Engineering a minibinder against Hypoxia up-regulated protein 1

The target is Hypoxia up-regulated protein 1 from Panagrolaimus.

Target sequence: MSNPLNNPDLIPSVLFNERKGLMQYLQKLGCSLIINLNAEECNGSVEVILNNEFYTIKNPSGKVLTPAYISFGNEKVKIGEMALNDYPHNPKCVIFDVLKILGKSTFEIKPNQSWQFNVAQNPRYSYLSVIEVQTWEGLRAVTPEFALALYLKALKRYAEAATKQQFRRVAIMIPEQYGKIQNTALKVACLQAGFNLVHTMQSPKASNDQIDK

Starting minibinder sequence: MTKEELIKEGVELAKKEGLEYADAVEKAVKDPKFIKEFEEFIASLDIKTPEGMMQALLTFYEFNYGH

In silico complex, binder last:
């Protein structure tokens, strides 16, 4: 059965009329995958265009919002709720708030008391930062682009599993106002996640009630 | 296609589409230092199309030189 309404991993998106122009624009670009990111809420969601309609992809936990958490505590990286679940027991291995670190120098970042990782100056680009995090192999420095790429790759896989399609193009929607450096760092992360064409766009401020429906 | 061929066609696509850094990237790919750094940037990526190479070139240029 190929009817999206019969697919339990898809939920019709309910935002009417505001998205008509977005649909036409994305169809013109041949892009049917949307990733919504929220730096303040530290989460993201995935939508696809099927049969001229937007559908939201449920993650492996059956939820539309995936925590923007990455855990390096095991050989296989954990993403989302699995990573969040590591935080109480292995907090030094868990990265979050990458979207607040991405594209910024250490002087531009407001430290969060909950971080159990360190943010240090990027040794190659002084206007950027790296994240020092404990991993299963010991302490490592990772770029925010790489950490975000792991998260984006997981969201891509959720959409591919649910739709049985492969996605090489992505539209990234984020309500926060990203500057030029931050937007470019976001595109770097998307390329590292396996996309070969990336469009970044500032979304209207989203209500979590609309996503969680 | 070779990496050099993909880069050449990626630049030509950027120019054809009139993209912001197209002329700058065309000039930059003639610089051996730029090419060496760019090749390091894409070493872990599997870029097989001129469109993908265009995106990578423009993104790399903007990330490193466009601010």
């Amino acid at each position: 059965m190929s009817n999206p309404l019969n697919n339990p991993d898809l939920i019709p998106s309910v935002l009417f009329n505001e998205r008509k122009g977005l649909m036409q624009y994305l169809q013109k670009l041949g892009c049917s995958l949307i990733i919504n990111l929220n730096a303040e809420e530290c989460n993201g969601s995935v939508e696809v265009i099927l049969n001229n309609e937007f559908y939201t992809i449920k993650n492996p936990s059956g939820k539309v919002l995936t925590p923007a958490y990455i855990s390096f505590g095991n050989e296989k990286v954990k993403i989302g709720e699995m990573a969040l679940n590591d935080y109480p027991h292995n907090p030094k291995c868990v990265i979050f708030d990458v979207l607040k670190i991405l594209g910024k120098s250490t002087f531009e970042i407001k430290p969060n008391q909950s971080w159990q990782f360190n943010v240090a100056q990027n040794p190659r680009y002084s206007y950027l930062s790296v994240i020092e995090v404990q991993t299963w192999e010991g302490l490592r420095a990772v770029t925010p682009e790489f950490a975000l790429a792991l998260y984006l790759k997981a969201l891509k896989r959720y959409a591919e599993a649910a739709t049985k399609q492969q996605f090489r193009r992505v539209a990234i929607m984020i309500p926060e106002q990203y500057g030029k450096i931050q937007n470019t760092a976001l595109k770097v992360a998307c390329l590292q996640a396996g996309f070969n064409l990336v469009h970044t766009m500032q979304s209207p401020k989203a209500s979590n009630d609309q996503i969680d429906k | 296609m070779t990496k050099e061929e993909l880069i050449k066609e990626g630049v030509e696509l950027a120019k054809k589409e009139g993209l912001e850094y197209a002329d700058a990237v065309e000039k930059a790919v003639k610089d051996p230092k730029f090419i060496k750094e760019f090749e390091e940037f894409i070493a872990s990526l599997d870029i097989k199309t001129p469109e993908g190479m265009m995106q990578a070139l423009l993104t790399f240029y903007e990330f490193n030189y466009g601010h």

All structures described here are computed models, and all binding outcomes are predicted from them rather than measured.

Mutant 1. Glu20→Lys reverses the charge of a binder loop residue that forms a salt bridge with target Lys180. The change seems to hurt predicted binding, so the starting design remains the parent. The mutant cannot be placed reliably on the target, but a likely cause is that an attraction to Lys180 has become a repulsion.

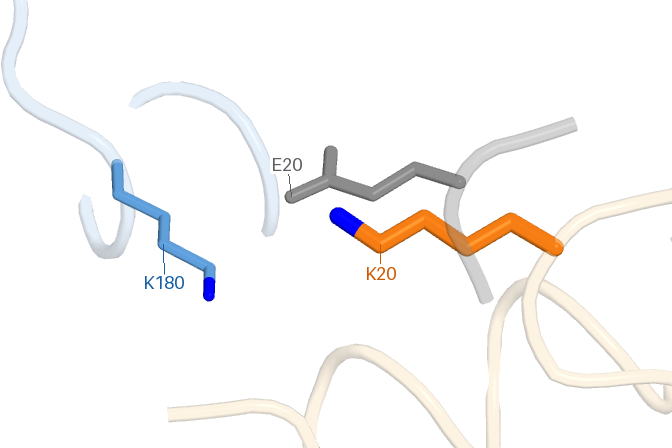
Glu20→Lys beside target Lys180, with the old side chain in gray, the new one in orange and the target residue in blue. Only one of the repeated predictions is pictured each time, with dashes for its possible hydrogen bonds; only those that persist from model to model count as bonds in the text.

Mutant 2. Lys48→Glu reverses the charge at a binder loop position with no consistent target contact. Once it is introduced, the modelled interaction strengthens, and this mutant becomes the parent. Glu48 forms a salt bridge with target Arg168, which probably outweighs the loss of packing between binder Asn64 and target Tyr125.

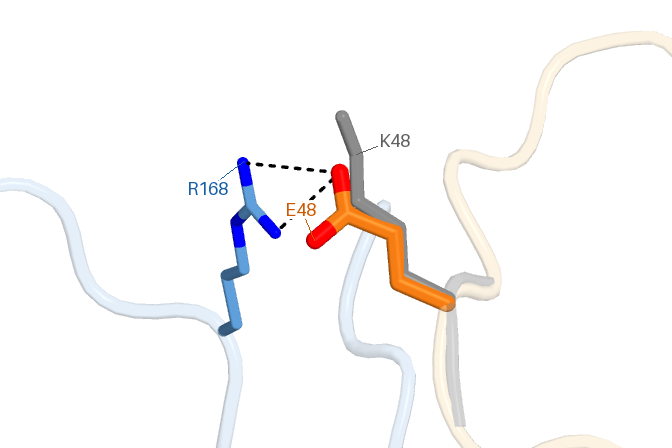
Lys48→Glu beside target Arg168, with the old binder superimposed on the new pose.

Mutant 3. Glu62→Lys alters binder helix 4, where the glutamate lies against target Lys180 and Thr184, forming a salt bridge with the former and a hydrogen bond with the latter. With this substitution, predicted binding weakens sharply, and the parent is kept. No dependable binding geometry emerges. Lysine presumably repels Lys180, and its charged amine cannot accept a hydrogen bond from Thr184.

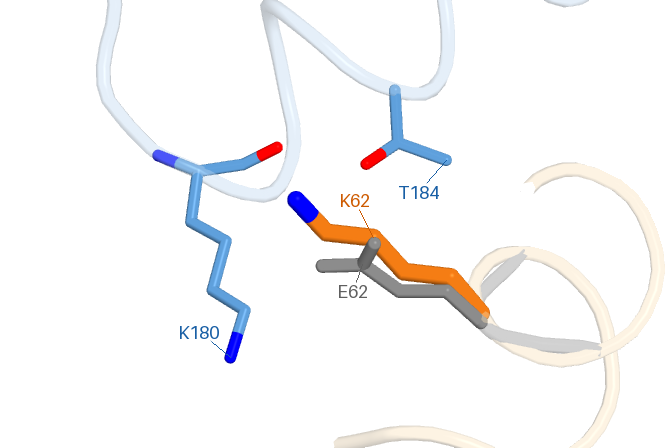
Glu62→Lys with target Lys180 and Thr184, the mutant overlaid on the parent's pose.

Mutant 4. Tyr21→Thr/Leu45→Phe changes two binder loop residues: Tyr21 grazes target Lys180, while Leu45 rests against target Leu191 and Gly194. Relative to the parent, the pair weakens the computed association and is dropped. The mutant's position on the target is uncertain. Phenylalanine may be too bulky for the leucine's site, but removal of the tyrosine ring could equally be responsible.

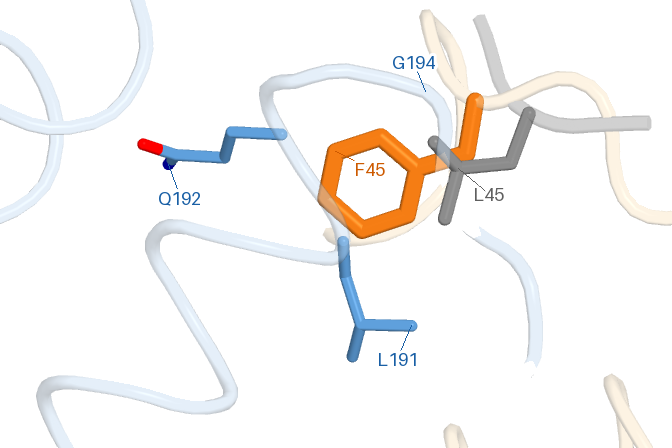
Leu45→Phe with target Leu191, Gln192 and Gly194.

Mutant 5. Asp46→Glu/Glu48→Asp lengthens one acidic side chain in a binder loop and shortens another. Both original residues form salt bridges with target Arg168; Asp46 also packs against it and makes a backbone hydrogen bond to target Asn196. Predicted binding moves upward, and the mutant becomes the parent. Glu46 preserves the aspartate's contacts, whereas Asp48 gives up its salt bridge and only brushes Asn196. These contacts do not explain the gain.

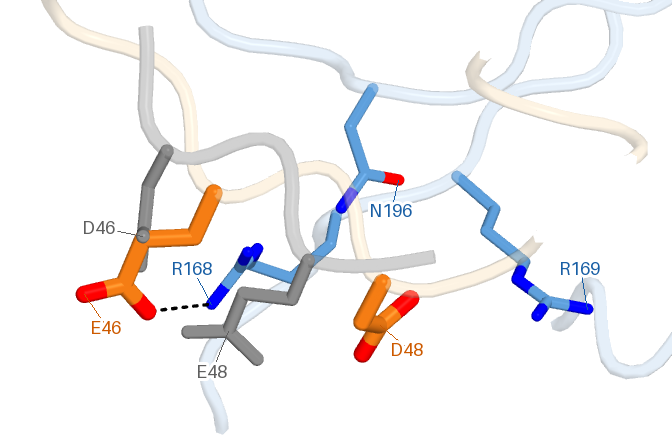
Asp46→Glu/Glu48→Asp with target Arg168, Arg169 and Asn196.

Mutant 6. Glu46→Asp/Asp48→Lys/Phe63→Tyr restores the binder's starting loop and adds a hydroxyl in helix 4. In the parent, Glu46 engages target Arg168 and Asn196, Asp48 grazes Asn196, and Phe63 sits among target Leu128, Glu145, Thr184, Ala185 and Val188. The combination compromises predicted affinity and is not retained. Asp46 keeps the same contacts, and Lys48 still grazes Asn196. Tyr63 keeps the ring's packing while adding a hydrogen bond to target Glu145 and a backbone hydrogen bond to target Tyr127. Since the loop changes undo earlier gains and return a positive charge to the vicinity of Arg168, they are plausible causes, although neither is isolated here.

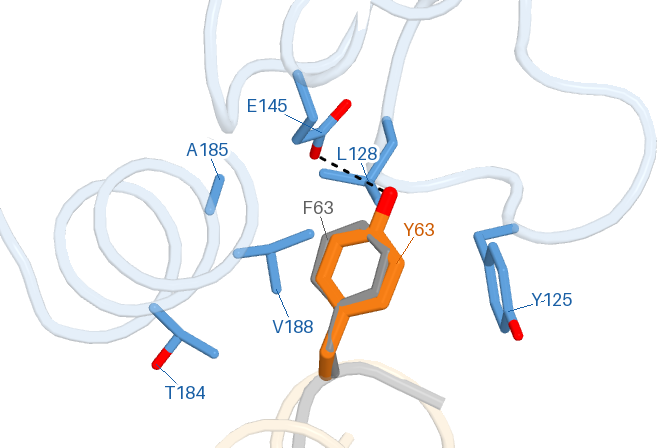
Phe63→Tyr among target Tyr125, Leu128, Glu145, Thr184, Ala185 and Val188.

Mutant 7. Glu20→Pro/Glu46→Asp/Glu62→Pro replaces the binder glutamates at 20 and 62, which pair with target Lys180, and shortens the one that pairs with target Arg168. The change appears to hurt modelled binding severely, and the parent stands. The complex is too uncertain for new contacts to be assigned. Losing the charges around Lys180 is probably costly, and proline, which lacks a backbone amide hydrogen, may also distort helix 4.

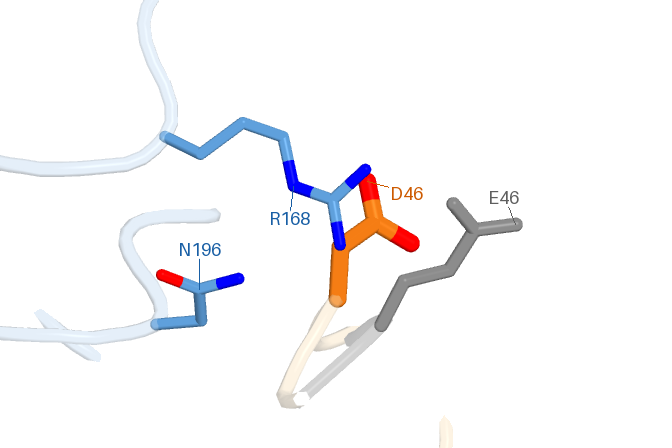
Glu46→Asp with target Arg168 and Asn196, the mutant overlaid on the parent's pose.

Mutant 8. Glu51→Arg/Gln55→Arg/His67→Tyr alters helix 4 and the binder's C terminus. Glu51 lightly touches target Leu197; Gln55 lies against target Leu197 and Val198 and hydrogen-bonds to the Val198 backbone; His67 rests on target Tyr127 and Ile181. Once these substitutions are introduced, the predicted interaction weakens greatly, and they are discarded. No reliable pose is found. The arginines may be repelled by the target's basic patch at Arg168 and Arg169, and the glutamine's hydrogen bond may be lost, but the individual effects cannot be separated.

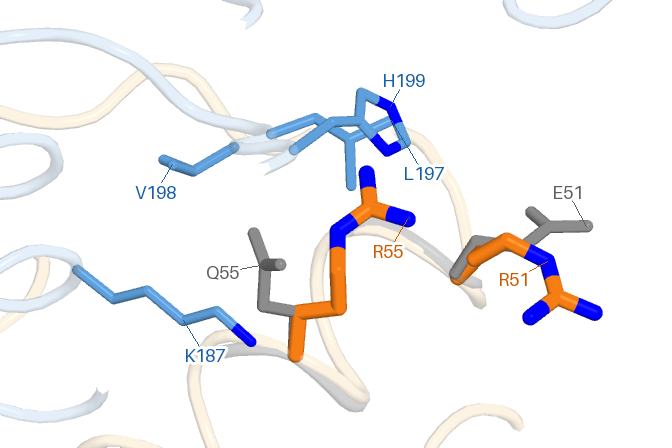
Glu51→Arg/Gln55→Arg with target Lys187, Leu197, Val198 and His199, the mutant overlaid on the parent's pose.

Mutant 9. Thr49→Ile replaces a binder loop residue that makes only glancing contact with target Arg169. With isoleucine here, expected binding falls steeply, and the parent is unchanged. The mutant has no well-defined placement, and so slight an original contact does not account for the loss. The threonine's small size or hydroxyl may help shape the loop that presents Glu46 to the target.

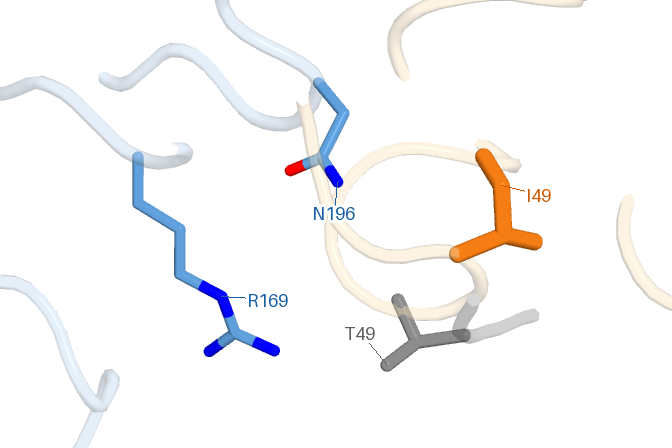
Thr49→Ile with target Arg169 and Asn196, the mutant overlaid on the parent's pose.

Mutant 10. Glu46→Arg/Glu62→Ser removes the binder's loop carboxylate that pairs with target Arg168 and its helix 4 carboxylate that engages target Lys180 and Thr184. Relative to the parent, the computed association is much weaker, so neither substitution is kept. Arg46 makes a backbone hydrogen bond to Arg168 but brings like charges together, while Ser62 scarcely reaches Thr184. Each substitution sacrifices a salt bridge, and both probably contribute.

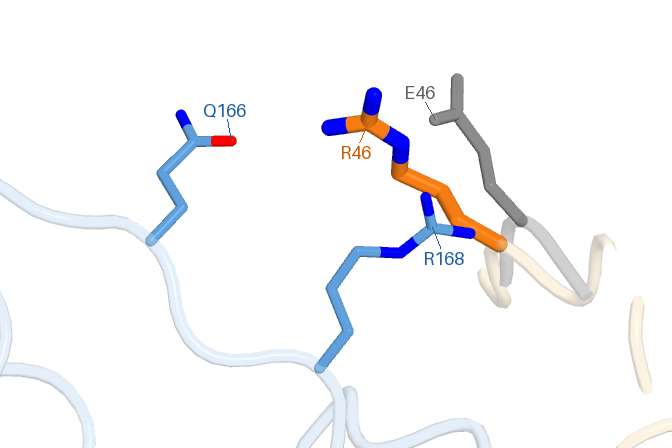
Glu46→Arg with target Gln166 and Arg168.

Mutant 11. Asp48→Glu/Gly52→Glu/Phe63→Tyr changes one loop position and two helix 4 positions in the binder. Asp48 brushes target Asn196, Gly52 barely reaches target Asn196 and Leu197, and Phe63 occupies the site lined by target Leu128, Glu145, Thr184, Ala185 and Val188. Predicted binding moves sharply upward, and this mutant becomes the parent. Glu48 regains the salt bridge with target Arg168, while Glu52 forms one with target Arg169 and packs against Asn196 and Leu197. Tyr63 hydrogen-bonds to Glu145 and retains the ring's packing except with Ala185. The longer acids appear well suited to reaching the arginines, and the hydroxyl to the polar edge of the ring's site, but no single substitution can be given the credit.

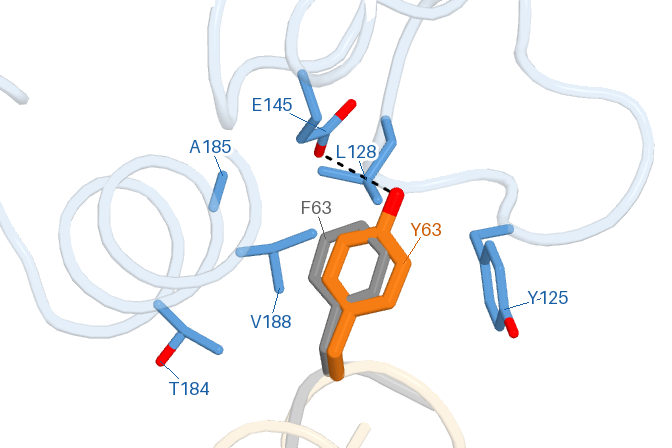
Phe63→Tyr with target Tyr125, Leu128, Glu145, Thr184, Ala185 and Val188 around it.

Mutant 12. Leu19→Asp places an acid at a binder loop position that has no persistent contact with the target. The substitution leaves predicted affinity about the same, and the parent is retained. Asp19 finds no steady partner either, suggesting that extra negative charge offers little unless it meets a complementary group.

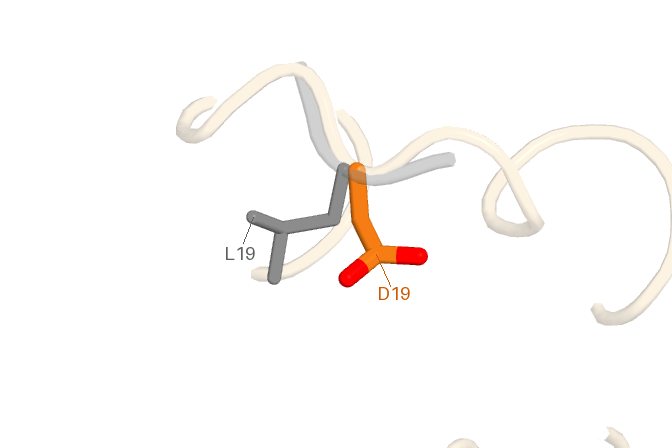
Leu19→Asp, with no target residue near enough to be drawn.

Mutant 13. Ile42→Phe/His67→Asn alters a residue in binder helix 3 that has no regular target contact, along with the terminal histidine that lies against target Tyr127 and Ile181. The change seems to hurt predicted binding badly and is rejected. Phe42 now touches target Leu191, Asn67 keeps the histidine's partners, and binder Glu52 gains a salt bridge with target Arg168. However, binder Phe41 loses its packing with Leu191, and binder Leu45 parts from target Gly194. The new ring may crowd a hydrophobic patch that already fits well.

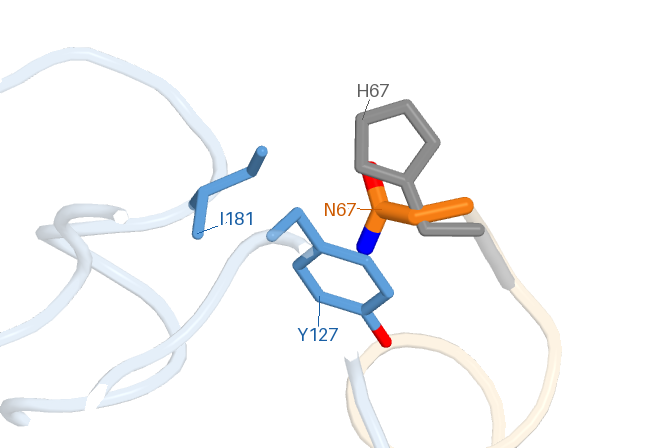
His67→Asn with target Tyr127 and Ile181.

Mutant 14. Ala24→Asp/Phe38→Gln/His67→Asn combines the same terminal substitution, next to target Tyr127 and Ile181, with changes in binder helices 2 and 3, where neither Ala24 nor Phe38 steadily contacts the target. Once they are introduced, the modelled interaction weakens markedly, and the parent stays. Asp24 and Gln38 also lack steady target contacts, Asn67 touches only Tyr127, and binder Leu45 again loses target Gly194. Polar replacements for the two nonpolar residues may disturb the binder's own packing and thereby shift its binding surface.

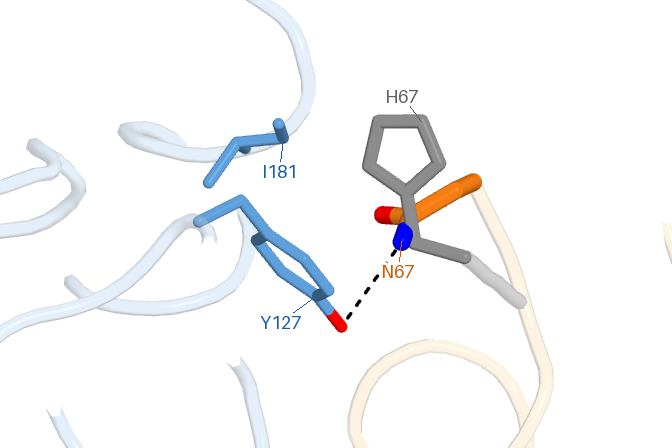
His67→Asn beside target Tyr127 and Ile181.

Mutant 15. Gly66→Ala/His67→Asn changes the binder's terminal loop, where Gly66 has no stable target contact and His67 rests on target Tyr127 and Ile181. With this pair, predicted binding holds roughly steady, and the parent is kept. Ala66 gains no partner, and Asn67 preserves the histidine's contacts. Unless alanine compensates for it, asparagine is tolerated here, which points to Ile42→Phe in mutant 13 and to Ala24→Asp, Phe38→Gln or both in mutant 14 as the likelier sources of those losses.

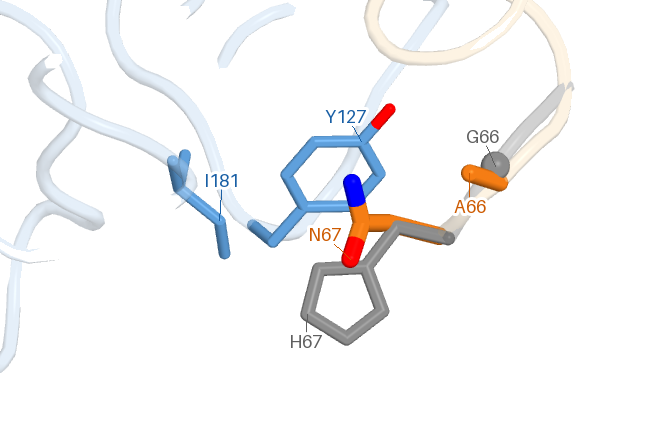
Gly66→Ala/His67→Asn with target Tyr127 and Ile181.

The best design overall is mutant 11, which differs from the start by Asp46→Glu/Lys48→Glu/Gly52→Glu/Phe63→Tyr. It is predicted to bind far better than the starting design, and its interface is modelled with confidence.

Final sequence: MTKEELIKEGVELAKKEGLEYADAVEKAVKDPKFIKEFEEFIASLEIETPEEMMQALLTFYEYNYGH

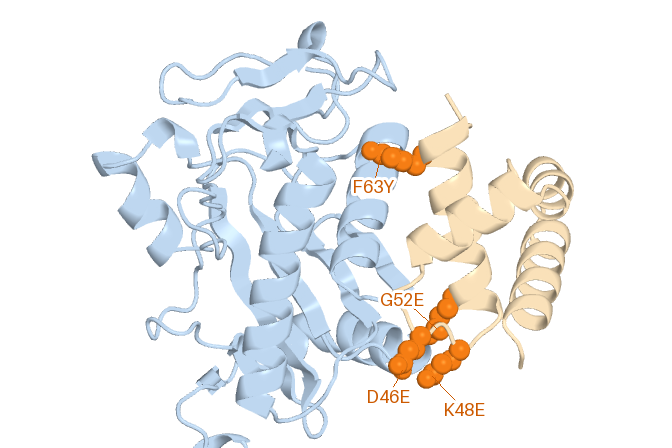
The final complex, with the target in pale blue, the binder in pale orange and the side chains that differ from the start as orange spheres.

The predictions favor a binder that places acidic side chains against two basic regions of the target. Binder Glu20 and Glu62 pair with target Lys180, Glu46 and Glu48 with target Arg168, and Glu52 with target Arg169. Placement appears to matter more than net charge, since an unpaired acid at binder position 19 adds no apparent benefit.

The favored design also covers the target helix bearing Val188 and Leu191 with binder Phe41, Leu45 and Thr59. Binder position 63 carries an aromatic ring, and tyrosine there can hydrogen-bond to target Glu145, although its separate benefit is untested. Polar amides at binder Gln55 and Asn64 supply hydrogen bonds to the target's Val198 backbone and Tyr125, respectively, while position 67 seems to accept either histidine or asparagine.

The predictions disfavor lysine at binder positions 20, 48 and 62, and isoleucine in place of Thr49. Less directly, combined substitutions argue against arginine at 46, 51 or 55, proline at 20 or 62, serine at 62, phenylalanine at 42 or 45, and polar replacements for Ala24 or Phe38. Residues that hardly touch the target may still be needed to hold the contacting side chains in place.